The target is the abasic site processing protein from Lactonifactor.

Target sequence: MCGRYYIDEDMVEEILKVVRYADRKLREWKGARDVYPNQAAPVVTGREEELCGEIFVWGFPGYQGKGVIFNARQESAYEKRMFRGSMEQRRCVIPVSSFYEWDRHKNKFTFTRDGDRVMYLAGCYNSFQGEERFVILTDEANACMKPVHDRMPLVLEREEIRDWVFSREKAAVIQKRKSLDLQRVSGYYQERLPLDVR

Starting nanobody binder, numbered sequentially rather than by an antibody scheme: QVQLQESGGGLVQPGGSLRLSCAASGTNAILLLAGWYRQAPGKERELVASIAYDDKTNYAESVEGRFTISRDNVKNTLYLQMNSLKPEDTAMYYCRDFLFESWGQGTQVTVSS

This is the structural model for those sequences.
């Protein structure tokens, strides 16, 4: 399950090619960085039938405000009270450059889309005490991901962004289709552990 | 941005038990993907146990059935319950946050008659 992703220095520029409007916080976003749960990050939302770039915080508050819930299983998100309203009315898209996952031996792997600078992850959002927050939807791992982890982010094509954001019916079709291919990049981003962990 | 502090080490006789704690502090200190490593004198540091954000656990073969990793999301604390301790378990034990790639300072466990 994705718990850390990377945004390169060109991300705002790429988001501006996709959205009609971007809020001030997004336009002021600078620099490449890793994003962790409870941190602010760019998202693509729908406002008045247009795509918008905004900055939300990654993760819903856990039970009694303790911990963080940063993913939702796409297969059950509509049935869970925590996610139902967000899935019905507040779908969003999380643009990332790459994301990371650890295998059972805690080797670190990096995942991208072949040839793409930006990969679009499906998500949903809600407001908690005046703060907008999102979760990333997960899907069953495909052949590329399965050697590493049994779950992967629900990845969208660029052409699916409007459908995901604006149409519950079309979003449901996206949720049922075959998962998109990923490229596993192990060399540059692979962490070497102090111990030989298999 | 995440600081880890281990505690609970000490001297124990073979067959005894210890419980290690690792308190996380700092911005976003949640221990979502974490584990315990150990390093015995003259050996390389090895992964002992890990816990993921869905509470799935993994153990090194040498400790399976004797050690139990757990997490308290309220206290942001990682635990290692160590039972049936053997002299071979003597090592410095380190807490690891995999997401932030942080290490603790370590706590010594010595199993000796």
């Amino acid at each position: 399950m994705c718990g850390r992703y990377y945004i390169d220095e060109d991300m705002v520029e790429e988001i501006l090619k996709v959205v009609r409007y971007a809020d001030r916080k997004l336009r002021e976003w600078k620099g490449a960085r890793d994003v962790y749960p409870n941190q602010a990050a760019p998202v693509v939302t729908g406002r008045e039938e247009e795509l918008c770039g905004e900055i939300f915080v990654w993760g819903f508050p856990g039970y009694q405000g303790k911990g963080v819930i940063f993913n939702a299983r796409q297969e059950s998100a509509y049935e869970k009270r925590m996610f139902r309203g967000s899935m019905e009315q507040r779908r969003c898209v999380i643009p990332v450059s790459s994301f990371y996952e650890w295998d059972r031996h805690k080797n670190k792997f990096t995942f991208t889309r072949d040839g793409d600078r930006v990969m679009y992850l499906a998500g949903c959002y809600n407001s908690f005490q005046g703060e907008e927050r999102f979760v990333i939807l997960t899907d069953e791992a495909n052949a590329c991901m399965k050697p590493v982890h049994d779950r992967m982010p629900l990845v969208l094509e660029r052409e699916e962004i409007r459908d995901w954001v604006f149409s519950r019916e079309k979003a449901a079709v996206i949720q049922k289709r075959k998962s998109l291919d990923l490229q596993r990049v192990s060399g540059y981003y692979q962490e070497r552990l102090p111990l030989d962990v298999r | 941005q995440v600081q880890l502090q281990e505690s609970g080490g000490g001297l124990v006789q073979p067959g005894g038990s210890l419980r290690l704690s690792c308190a996380a502090s700092g911005t976003n200190a949640i221990l979502l993907l974490a584990g315990w490593y150990r390093q015995a004198p003259g050996k390389e540091r090895e992964l002992v146990a890990s816990i993921a954000y869905d509470d799935k656990t993994n153990y090194a073969e040498s400790v399976e059935g004797r050690f139990t990793i757990s997490r308290d999301n309220v206290k942001n604390t990682l635990y290692l319950q160590m039972n049936s301790l053997k002299p071979e378990d003597t090592a410095m034990y380190y807490c690891r946050d995999f997401l932030f790639e942080s290490w603790g300072q370590g706590t010594q466990v010595t199993v000796s008659s």

None of these binders has been made or assayed, so every structure and binding effect is a prediction.

## Variant 1: F98R

Q: What happens when the binder's Phe98, in CDR3, becomes arginine?

A: Predicted affinity decreases sharply, and the starting design remains the incumbent, the best so far. Phe98 lies against the target's Trp102 and Lys106, whereas the variant cannot be placed reliably on the target. Arginine probably suits this spot poorly because it replaces a nonpolar ring with a positive charge beside a lysine.

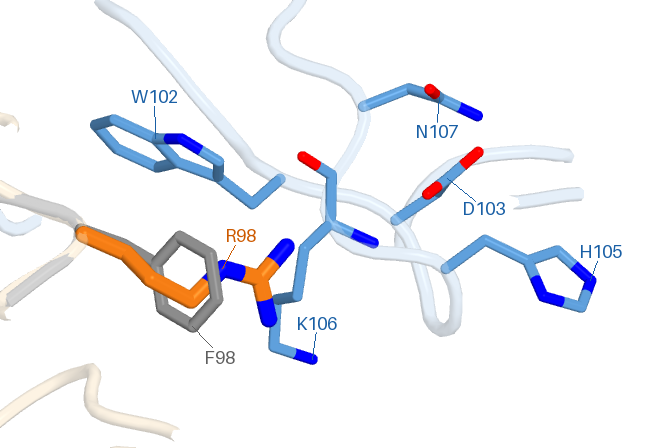
F98R, laid onto the earlier design's pose near the target's Trp102 and Lys106, with the old side chain gray, the new one orange and target residues blue. Dashes in these pictures mark polar contacts in a single prediction; the description keeps to bonds found in a majority of the models.

## Variant 2: L99D+E101D

Q: How does CDR3 respond to aspartate at both 99 and 101?

A: The variant scores far below the incumbent and is dropped. Leu99 normally rests against the target's Gly3 and Trp102 while its backbone hydrogen-bonds to Arg4, and Glu101 forms salt bridges with the target's Arg4 and Lys108. The variant has no dependable binding mode. Asp99 brings charge to a nonpolar contact and Asp101 has a shorter reach, so either could be responsible.

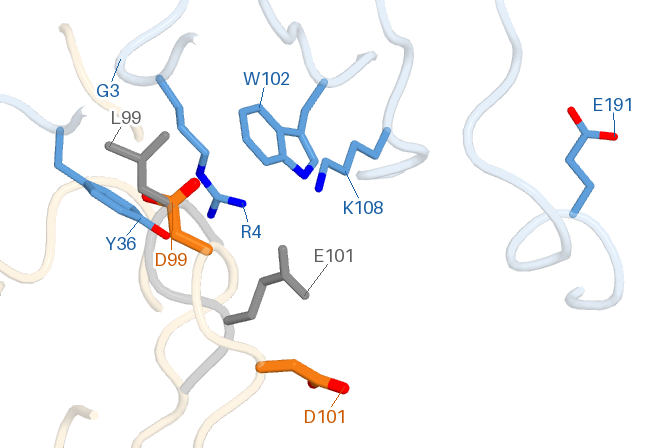
L99D+E101D, with the target's Gly3, Arg4, Trp102 and Lys108.

## Variant 3: R96T+L99D

Q: What if aspartate at 99 is paired with threonine at 96, also in CDR3?

A: This is a much poorer predicted binder, and the incumbent stays. Again the model cannot settle on a placement. Arg96 has no consistent target contact in the starting design, so suspicion falls on L99D, shared with the previous variant, although it is never tried alone.

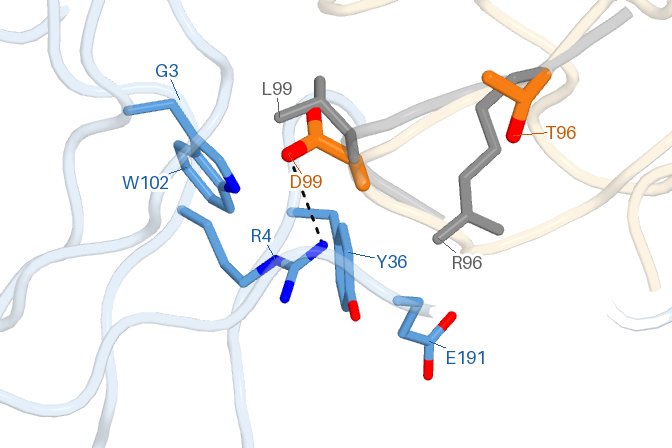
R96T+L99D, with the target's Gly3, Arg4, Trp102 and Glu191.

## Variant 4: Y53Q+F98Q

Q: How does glutamine fare in place of Tyr53 in CDR2 and Phe98 in CDR3?

A: Predicted affinity is lower, so neither substitution is kept. Tyr53 touches the target's Met1 and Phe70 and hydrogen-bonds to the Met1 backbone. Gln53 keeps Phe70 but bonds to the backbone of the target's Val68 instead, while Gln98 keeps Trp102 and loses Lys106.

The binder shifts, its Leu33 leaving Trp102 and Lys106 as its Leu99 and Trp103 reach the target's Pro37 and Glu191. The gains apparently fail to make up for the lost nonpolar surface.

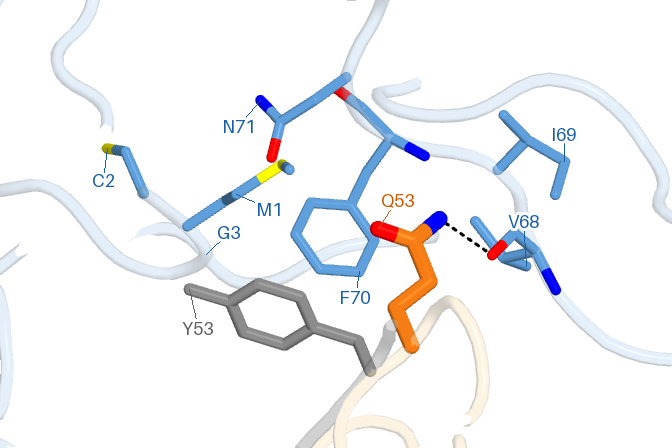
Y53Q, with the target's Met1, Val68 and Phe70.

## Variant 5: A52E

Q: What does glutamate do in place of Ala52 in CDR2?

A: Predicted affinity increases, and this variant becomes the incumbent. Ala52 makes no lasting contact, but Glu52 forms a salt bridge with the target's Lys106 and a hydrogen bond with His149. The binder repositions, and its Leu33 loses touch with Lys106. The gain belongs to this one substitution, probably because a long acidic side chain reaches partners that alanine cannot.

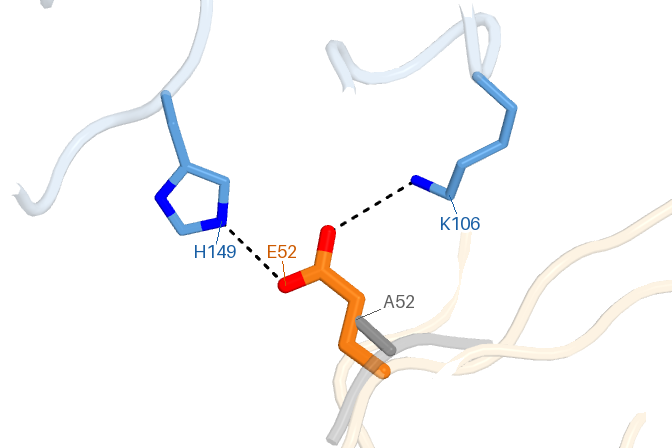
A52E, with the target's Lys106 and His149.

## Variant 6: N28I+L99A

Q: What follows from isoleucine at 28 in CDR1 together with alanine at 99 in CDR3?

A: Predicted affinity is far lower, and the A52E design stands. Asn28 hydrogen-bonds to the target's Asn38 and the Pro37 backbone, whereas Ile28 merely leans on Asn38. Ala99 retains the backbone bond to Arg4 but no longer reaches Gly3 or Trp102, and the binder's Leu32 loses the target's Val68. Polar and nonpolar contacts vanish together, so the cost cannot be assigned to one substitution.

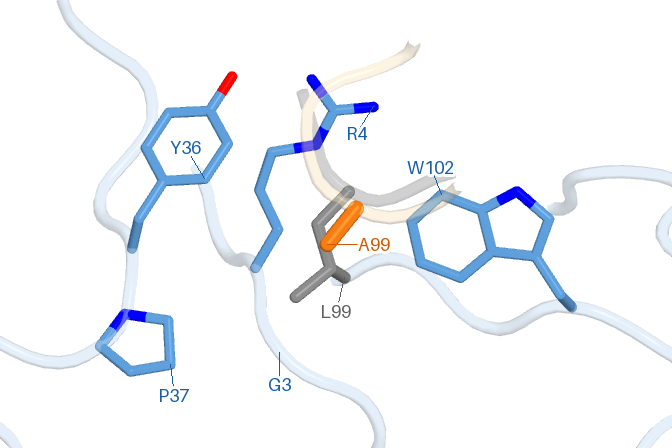
L99A, with the target's Gly3, Arg4 and Trp102.

## Variant 7: L32F+Y53F

Q: What is the effect of phenylalanine at both 32 in CDR1 and 53 in CDR2?

A: The variant scores about level with the incumbent and does not replace it. Like leucine, Phe32 touches the target's Pro37, Val68 and Phe70. Phe53 meets Met1 and Phe70 just as tyrosine does. In the incumbent, Tyr53 already lacks its earlier hydrogen bond to Met1, which may be why its hydroxyl seems dispensable.

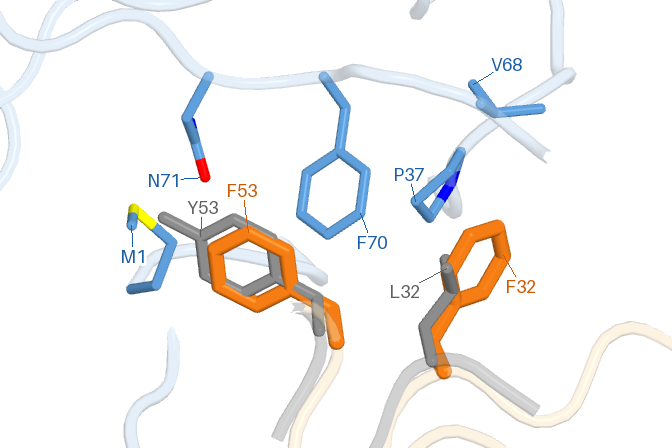
L32F+Y53F, with the target's Met1, Pro37, Val68 and Phe70.

## Variant 8: R96K

Q: What changes when lysine replaces Arg96 in CDR3?

A: Predicted affinity is essentially unchanged, and arginine stays. In the current incumbent, Arg96 forms a salt bridge with the target's Glu191, while Lys96 finds no regular partner. That bridge appears to contribute little, perhaps because water competes for the charges.

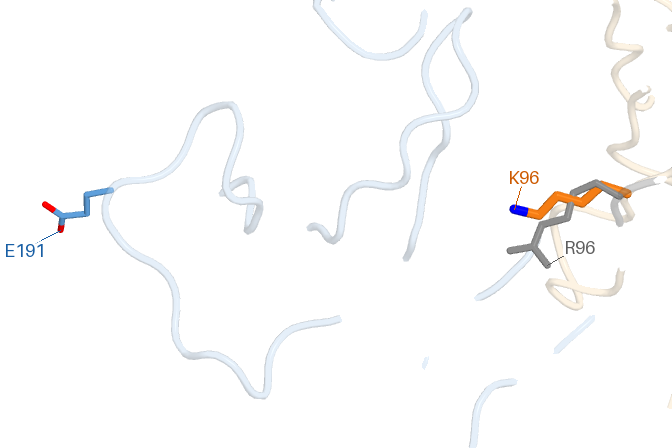
R96K, with the target's Glu191.

## Variant 9: L32Y+N58D

Q: How does the binder fare with tyrosine at 32 in CDR1 and aspartate at 58 in CDR2?

A: It is a better predicted binder, and both substitutions carry forward. Tyr32 keeps leucine's contacts with the target's Pro37 and Phe70, and trades nonpolar contact with Val68 for a hydrogen bond to its backbone. Asn58 only grazes the target's Arg104 and Lys106, but Asp58 settles against Arg104 in a salt bridge.

The binder also moves, bringing its Ile30 to the target's Gly67 and its Leu99 to Pro37. Both new polar interactions plausibly help, though this variant cannot separate them.

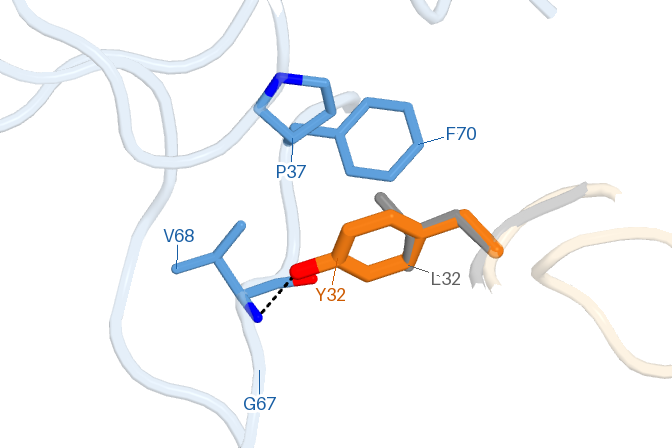
L32Y, with the target's Pro37, Val68 and Phe70.

## Variant 10: I30T+F100R

Q: What comes of threonine at 30 in CDR1 plus arginine at 100 in CDR3?

A: The variant scores above the incumbent and takes its place. Thr30 touches the target's Gly67 as isoleucine did, and Arg100 lies against Tyr36 as phenylalanine did. Elsewhere, the binder's Asn28 regains a hydrogen bond to the Pro37 backbone. That bond may contribute, but the substituted residues' own contacts do not explain the gain.

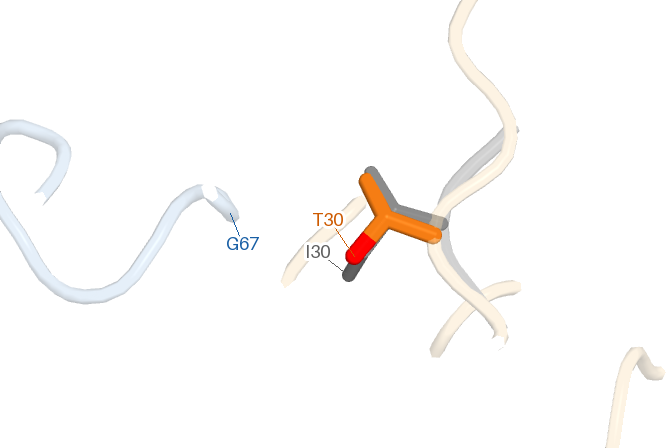
I30T, with the target's Gly67.

## Variant 11: N28W+F98Q

Q: What happens with tryptophan at 28 in CDR1 and glutamine at 98 in CDR3?

A: Predicted affinity decreases, and the incumbent holds. Trp28 spreads over the target's Asn38, Gly67 and Val68 but gives up the bond to Pro37. Gln98 keeps Lys106 and loses Trp102. The binder's Ser50 also leaves Lys106, while its Lys56 gains a salt bridge with the target's Asp150. The added contacts seem not to repay the losses at 28 and 98.

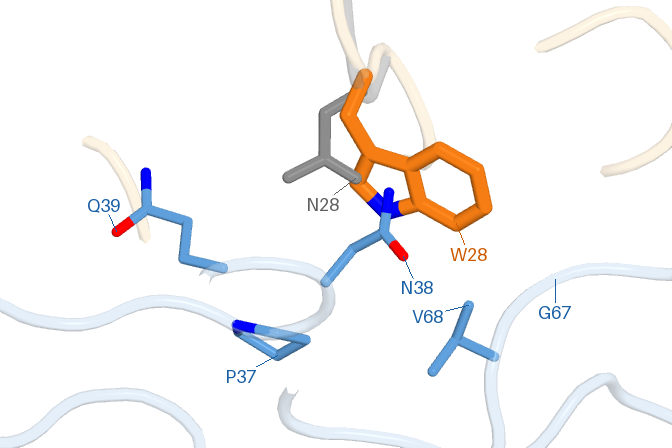
N28W, with the target's Pro37, Asn38, Gly67 and Val68.

## Variant 12: E52F+E101Y

Q: How do aromatic rings fare in place of Glu52 in CDR2 and Glu101 in CDR3?

A: The variant scores far below the incumbent and is discarded. No trustworthy complex emerges. Glu52 pairs with the target's Lys106 and His149, while Glu101 bridges to Arg4 and Lys108 and now also hydrogen-bonds to Tyr189. Neutral rings cannot form salt bridges, which likely explains the drop, though each position's share is unknown.

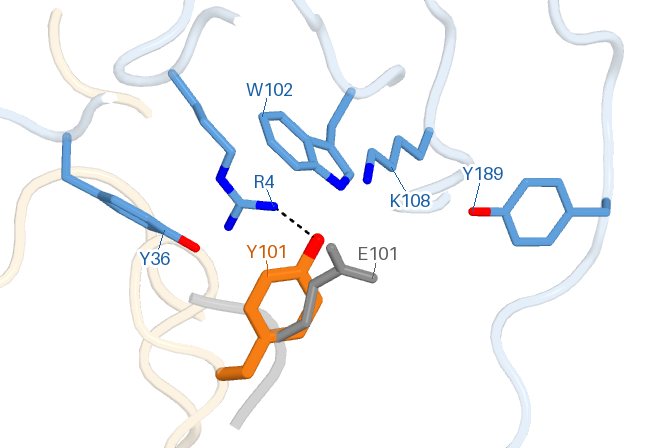
E101Y, with the target's Arg4, Lys108 and Tyr189.

## Variant 13: Y32V+F98D

Q: What results from valine at 32 in CDR1 with aspartate at 98 in CDR3?

A: The result is a far poorer predicted binder, which is not kept. Val32 still touches the target's Phe70 but loses Pro37 and the bond to Val68. Asp98 stays by Lys106 and loses Trp102.

The binder's Thr30 also parts from Gly67, Ser50 leaves Lys106, and the Glu52 salt bridge breaks. Fresh contacts from the binder's Val74 to Lys66, and from Leu99 to Arg4 and Tyr36, do not compensate. With arginine also faring badly at 98, charge of either sign looks unwelcome there, although Val32 may share the cost.

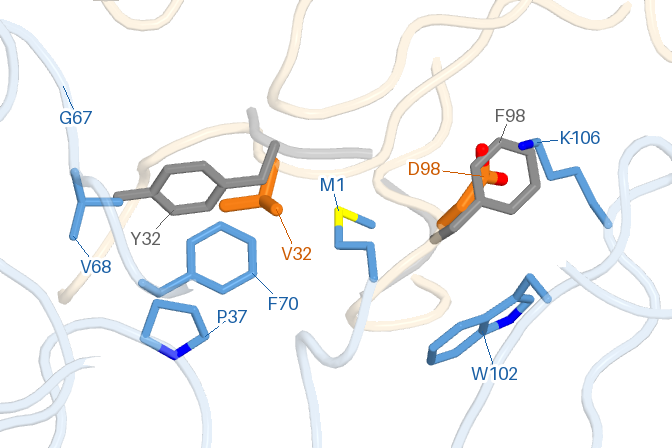
Y32V+F98D, with the target's Pro37, Val68, Phe70, Trp102 and Lys106.

## Variant 14: Y32F+Y53F

Q: What if the tyrosines at 32 in CDR1 and 53 in CDR2 both become phenylalanine?

A: Predicted affinity is lower, and both tyrosines remain. Phe32 touches the target's Pro37, Val68 and Phe70 but cannot hydrogen-bond to the Val68 backbone. Phe53 keeps Met1 and Phe70 and adds Gly3. The binder's Thr30 loses Gly67, and Leu99 gains Tyr36. Since these same phenylalanines matched Leu32 and Tyr53 in variant 7, the missing Tyr32 hydroxyl is the likelier cause.

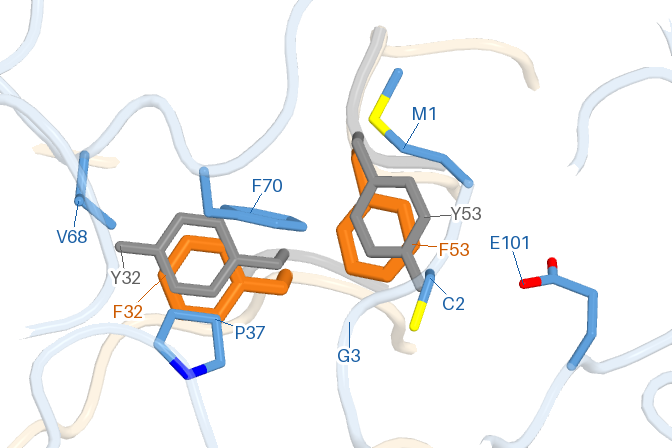
Y32F+Y53F, with the target's Met1, Gly3, Pro37, Val68 and Phe70.

## Variant 15: F98I

Q: How does isoleucine compare with Phe98 in CDR3?

A: Predicted affinity stays about the same, so phenylalanine is retained. Ile98 touches the target's Trp102 and Lys106 just as the ring does, while the binder's Leu33 picks up Lys106 and Leu99 picks up Tyr36. Set against arginine, glutamine and aspartate, this suggests that position 98 needs nonpolar bulk but not necessarily a ring.

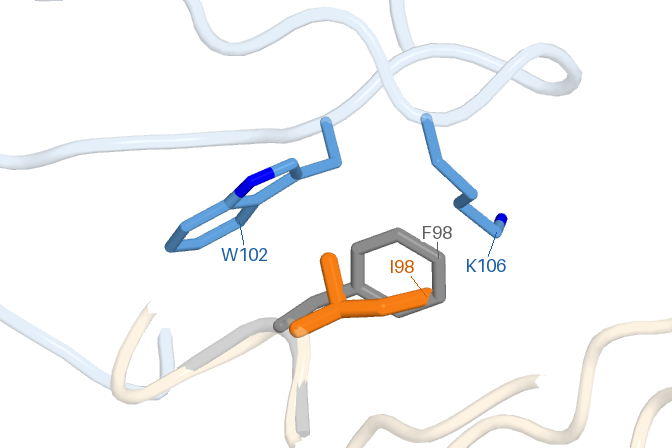
F98I, with the target's Trp102 and Lys106.

## The resulting design

Variant 10 is the best overall, carrying I30T+L32Y+A52E+N58D+F100R. Its predicted affinity is far higher than the starting design's, and its interface is modelled with confidence.

Final sequence: QVQLQESGGGLVQPGGSLRLSCAASGTNATLYLAGWYRQAPGKERELVASIEYDDKTDYAESVEGRFTISRDNVKNTLYLQMNSLKPEDTAMYYCRDFLRESWGQGTQVTVSS

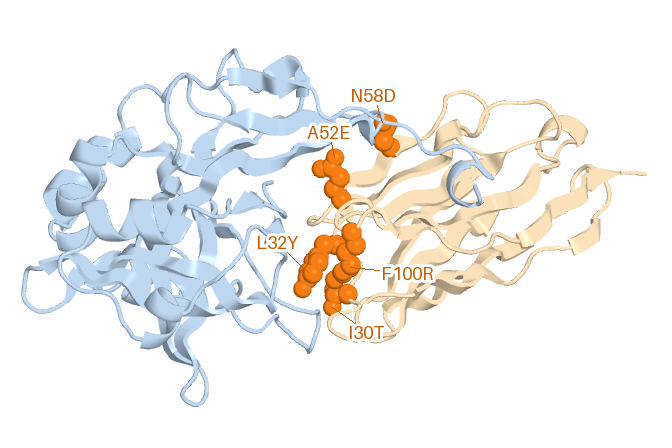
The whole final complex, with the target pale blue, the binder pale orange and side chains that differ from the start as orange spheres.

## What this target wants

The predictions favor acidic side chains facing the target's basic residues: the binder's Glu52 at Lys106 and His149, Asp58 at Arg104, and Glu101 at Arg4 and Lys108. Only the benefit of Glu52 is shown in isolation.

They also favor nonpolar bulk against the target's Trp102, from phenylalanine or isoleucine at binder position 98 and leucine at 99. Near the target's Phe70, the preferred pairing is a ring at binder position 53 and tyrosine at 32, whose hydroxyl can reach the Val68 backbone. The binder's Asn28 supplies a hydrogen bond to the target's Pro37. Thr30 and Arg100 are favored as a pair, and binder position 96 accepts arginine or lysine.

The predictions argue against polar or charged residues at binder position 98. From combined substitutions, they also discourage aspartate or alanine at 99, valine or phenylalanine in place of Tyr32, bulky nonpolar residues at 28, and rings in place of the glutamates at 52 and 101.